# Fitting a nanobody to the endonuclease YncB

The target is YncB, a thermonuclease-family endonuclease from the Azotobacter group: MIYRTSFAKPTTVRGSLLSVLLLLGNGQVRAEEIAGQVIDILDGDTLSLLTSDNWQIHVRLADIDAPEPSQPYSDKARKMLSTLALGKRATLKVQARDLAGRSVARLLIDGLDINREMVRHGAAWVDHDQDPPPAHLLPVEAEAKRERRGLWAQPKKDIVPPWVWSKTKRQPVQTVVSSCAGHTKAPNCLIRRLSWGPRDEAQY

The starting binder is a 115-residue nanobody: QVQLVESGGALVQPGGSLRLSCAASGFTLDGGYVRWYRQAPGKEREWVAGMEMEDGETSYEDSVKGRFTISRDDARNTVYLQMNSLKPEDTAVYYCNVYLLKDYWGQGTQVTVSS

Numbering runs sequentially along each chain, without an antibody scheme. Every structure and effect on binding described here comes from computation, not experiment.

The site on YncB includes a loop from Ile109 to Asp113 and a helix bearing Arg116, Glu117, Arg120 and His121. Glu143 and Arg149 lie toward one side, and the strand residues Lys93 and Arg106 toward another. The nanobody meets the loop largely with Tyr33, Arg35, Tyr37 and Trp47, the positive charges with an acidic CDR2, and the helix with Tyr99 and Leu101 of CDR3.

Each mutant is built on the best design so far, the incumbent, and compared with it.

## The tyrosines beside the target's Glu117

Tyr33Phe is predicted to weaken affinity sharply. In CDR1, Tyr33 rests against the target's Gly111, Leu112 and Glu117, hydrogen-bonding to Glu117 and the Asp113 backbone. Phenylalanine keeps only the contacts with Gly111 and Leu112. The binder shifts, and its Arg35 loses a hydrogen bond to the target's Asp110 backbone. A large ring here may depend on its hydroxyl to sit well.

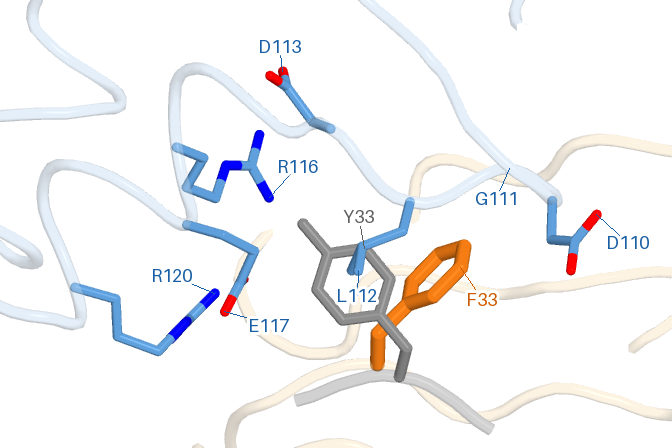
Tyr33Phe near Leu112, Asp113 and Glu117, with the old side chain gray, the new one orange and target residues blue. These views use one predicted model apiece and draw its polar contacts as dashes; the text counts only contacts that most of the models share.

For Tyr99Glu, the binding outlook is likely very negative. Tyr99 lies against the target's Leu112 and Glu117 and hydrogen-bonds to His121. The mutant has no reliable placement, plausibly because it removes the ring and brings a negative charge toward Glu117.

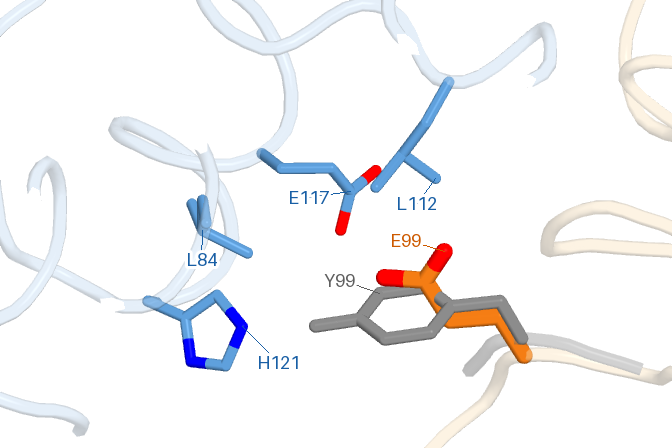
Tyr99Glu overlaid on the incumbent's pose, with the target's Leu112, Glu117 and His121.

## CDR3 around the target's Arg120 and Arg149

Leu101Tyr seems, in the model, to diminish affinity greatly. Leu101 nestles against the target's Arg120, His121 and Arg149, and with tyrosine the docking becomes uncertain. A long, rigid ring may not fit where the compact leucine does.

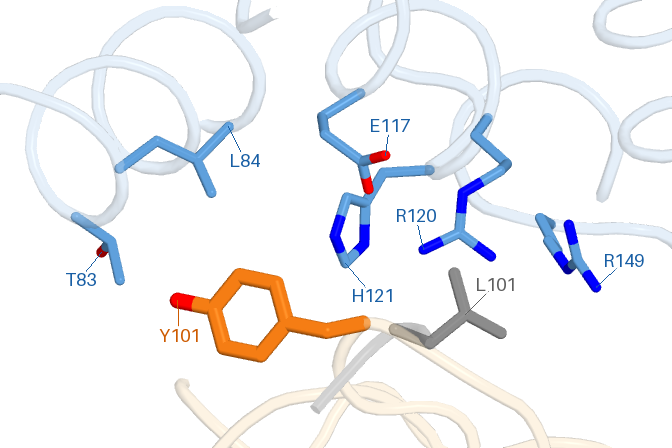
Leu101Tyr beside the target's Arg120, His121 and Arg149.

In this binder, Leu100Tyr boosts predicted binding. Leu100 makes no consistent contact, whereas tyrosine lies against the target's Arg120 and Glu143 and hydrogen-bonds to Glu143 and Arg149. The binder's Glu54 also gains a salt bridge to Arg116. Tyrosine's reach and polar tip apparently put an idle position to work, and this mutant becomes the incumbent.

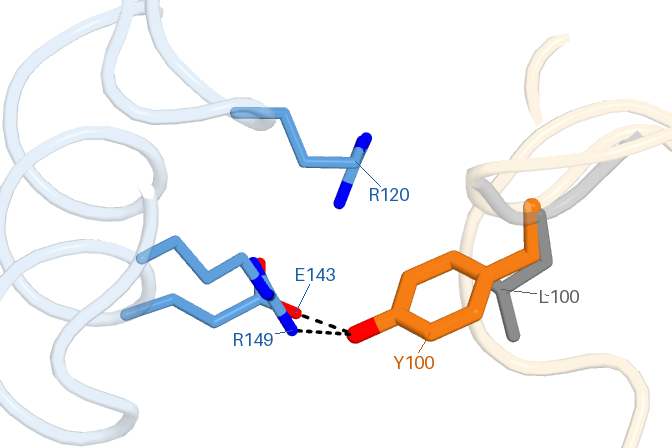
Leu100Tyr with the target's Arg120, Glu143 and Arg149.

## CDR1 and CDR3 along the target helix

In this model, Gly32Pro + Leu101Phe appears to leave the binder much worse at binding. Gly32 only grazes the target's Arg120, while Leu101 sits against Arg120, His121 and Arg149. The mutant cannot be placed with confidence. Proline could distort CDR1 or the ring could crowd the helix, but the pair does not separate these possibilities.

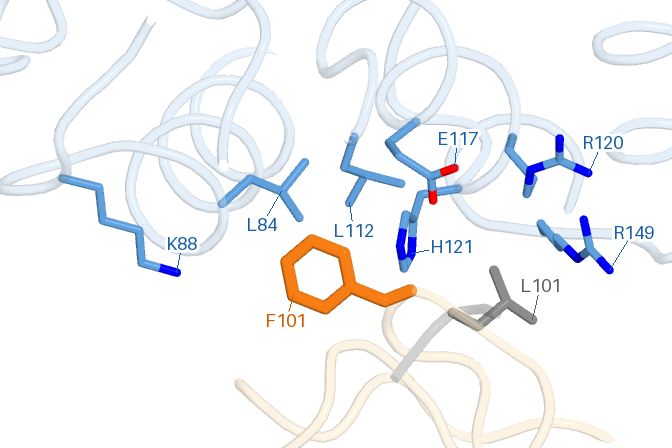
The Leu101Phe edit near the target's Arg120, His121 and Arg149.

Tyr99Phe + Tyr100Asp is expected to weaken affinity substantially. Phe99 still touches the target's Leu112, Glu117 and His121, but without the hydrogen bond. Asp100 trades the tyrosine's links to Glu143 and Arg149 for a salt bridge with Arg120. The binder moves, and its Glu54 loses its own bridge to Arg120. The new charge pair apparently cannot offset these losses, though neither edit can be singled out here.

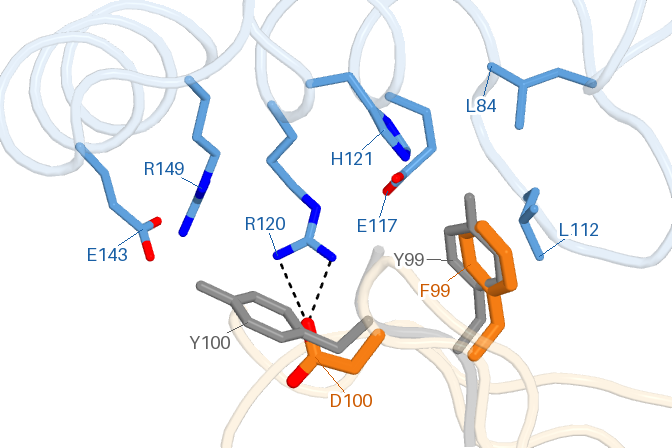
Tyr99Phe + Tyr100Asp with the target's Glu117, Arg120, His121, Glu143 and Arg149.

## The edge near the target's Gly111

The computed outlook for Ser59His is strongly negative. Ser59, in CDR2, just brushes the target's Gly111, and histidine leaves the complex without a dependable arrangement. So light a contact does not explain the loss, although space may be tight.

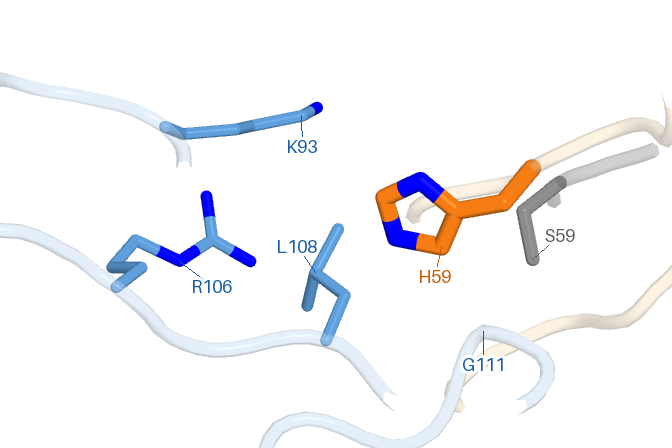
Ser59His near the target's Lys93, Arg106, Leu108 and Gly111.

## The aromatic side chains and their neighbor at 101

Tyr99Ala seems to cut predicted affinity severely. A methyl group can hardly replace the ring against the target's Leu112 and Glu117, and cannot hydrogen-bond to His121. No trustworthy pose emerges even without an added charge, suggesting that the tyrosine itself matters.

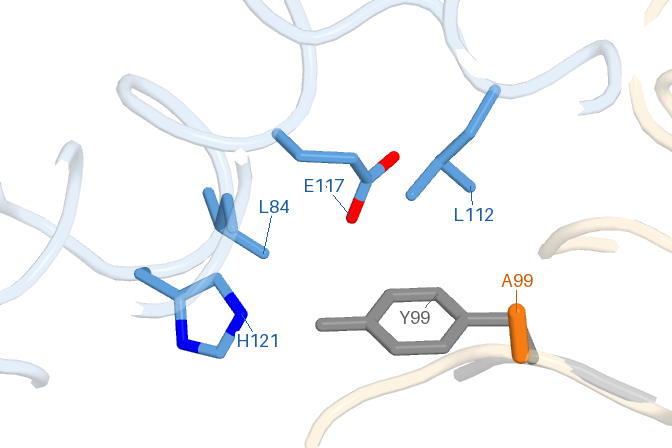
Tyr99Ala superimposed on the incumbent's pose, with the target's Leu112, Glu117 and His121.

Tyr33Trp greatly reduces modelled binding, and the mutant's position is uncertain. Tryptophan is bulkier than tyrosine and probably cannot reproduce its hydrogen bonds to the target's Asp113 backbone and Glu117. Like phenylalanine, it is a large ring without the hydroxyl.

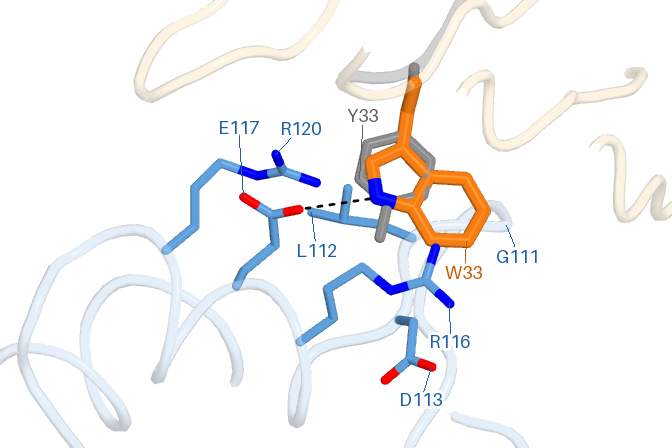
Tyr33Trp beside the target's Gly111, Leu112, Asp113 and Glu117.

In the model, Leu101Pro appears to make a far poorer binder, with no settled docking. Proline constrains the backbone and probably falls short of the surface that leucine covers on the target's Arg120, His121 and Arg149. Together with the tyrosine result, this suggests a need for leucine's particular shape.

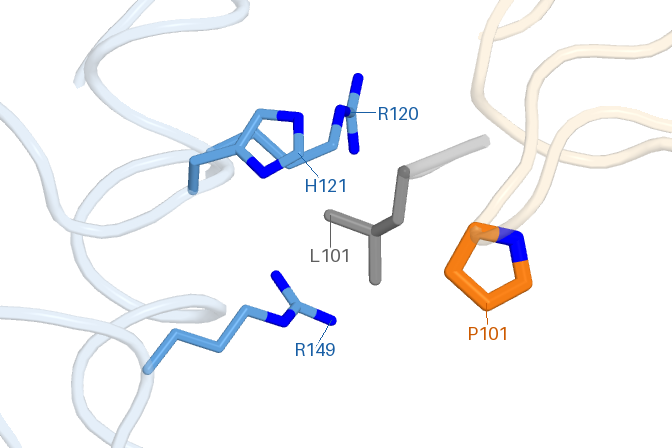
Leu101Pro laid onto the incumbent's pose, with the target's Arg120, His121 and Arg149.

Tyr100Glu is predicted to lower affinity markedly. The tyrosine's contacts with the target's Arg120, Glu143 and Arg149 vanish, and glutamate finds no lasting partner. The binder's Tyr33 also loses its hydrogen bond to Glu117. Despite the nearby arginines, an acid seems ill suited here, perhaps because Glu143 repels it.

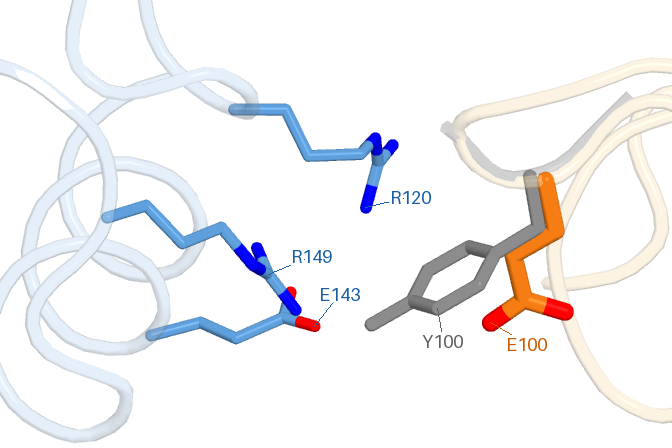
Tyr100Glu with the target's Arg120, Glu143 and Arg149.

For Tyr99Phe alone, the expected effect on binding is heavily negative. The ring remains, but the hydroxyl that can bond to the target's His121 is gone, and no convincing pose is found. This edit is therefore damaging even without Tyr100Asp, which implies that Tyr99 needs its hydroxyl.

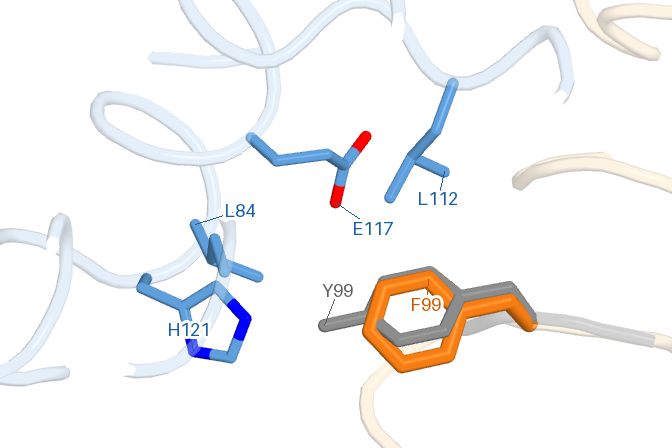
Tyr99Phe overlaid on the incumbent's pose, with the target's Leu112, Glu117 and His121.

## CDR2 and CDR1 facing the target's Arg116 and Arg120

Glu52Leu seems to enhance predicted affinity greatly. Glu52 lies against the target's Arg116 and forms a salt bridge with it. Leucine keeps the contact without the charge, and the binder's Glu54 no longer sits close to the like-charged Glu143. With Glu54, Asp55 and Glu57 nearby, CDR2 may have more acid than it needs, and leucine can cover the arginine's nonpolar stem. The new incumbent carries Leu52 and Tyr100.

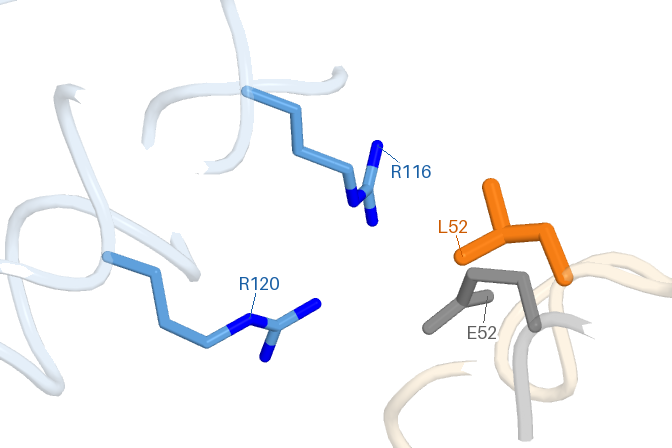
Glu52Leu with the target's Arg116 and Arg120.

In this binder, Gly32Ala + Tyr33Thr improves computed binding. Ala32 loses glycine's faint touch on the target's Arg120. Thr33 contacts only Leu112, giving up the tyrosine's hydrogen bonds. Elsewhere in the binder, the Gly31 backbone gains a hydrogen bond to Arg120, Leu52 moves from Arg116 to Asp113, and Asp55 picks up a salt bridge with Arg116.

A small residue at 33 may let its neighbors settle in a way the large rings do not. Neither edit is tested alone, however, and Leu52 was absent from the earlier mutants at this position. Both edits join the incumbent.

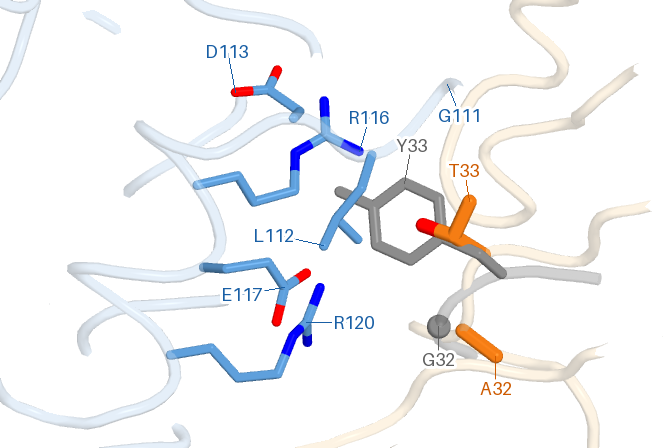
Gly32Ala + Tyr33Thr near the target's Leu112, Asp113, Arg116, Glu117 and Arg120.

In this model, Gly31Lys appears to leave the binder no better or worse at binding. The hydrogen bond to the target's Arg120 survives, as makes sense for one formed by the backbone. Lysine adds only a positive charge near the target's similarly charged Arg146, so the incumbent keeps Gly31.

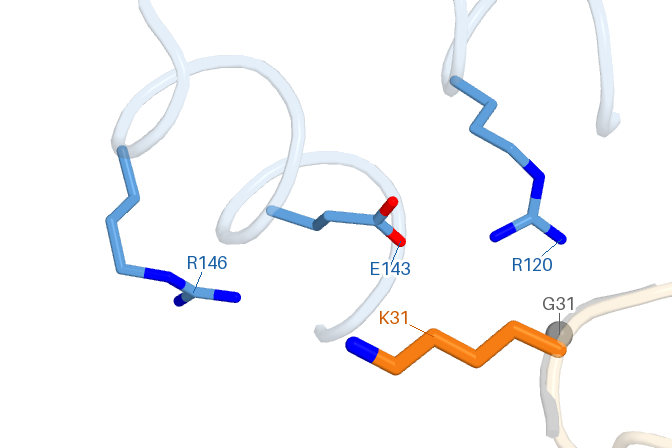
Gly31Lys with the target's Arg120, Glu143 and Arg146.

## What YncB wants from a binder

The best design carries Gly32Ala + Tyr33Thr + Glu52Leu + Leu100Tyr: QVQLVESGGALVQPGGSLRLSCAASGFTLDGATVRWYRQAPGKEREWVAGMLMEDGETSYEDSVKGRFTISRDDARNTVYLQMNSLKPEDTAVYYCNVYYLKDYWGQGTQVTVSS

Its interface is modelled with confidence, and its predicted binding is far better than the starting nanobody's.

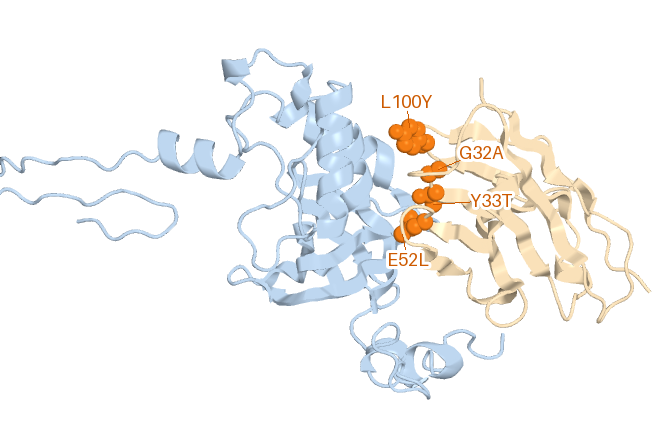
The whole final complex, with the target pale blue, the binder pale orange and the changed side chains as orange spheres.

The predictions favor a CDR3 with Tyr99 hydrogen-bonding to the target's His121, Tyr100 reaching Glu143 and Arg149, and Leu101 fitted against Arg120, His121 and Arg149. In CDR2 they favor nonpolar leucine at 52, and in CDR1 the small Ala32 and Thr33 as a pair.

Other contacts persist but are not tested by edits. The binder's Arg35, Tyr37 and Trp47 hold the target loop around Asp110, while Glu54, Asp55 and Glu57 pair with Arg116, Arg120, Lys93 and Arg106. Glu54 does so while again lying near Glu143.

The predictions argue against losing the ring or hydroxyl at 99, an acid at 100, a bulky ring or proline at 101, phenylalanine or tryptophan at 33, and histidine at 59. Although this site is rich in arginine, a side chain that fits its surface can be favored over one that simply supplies the opposite charge.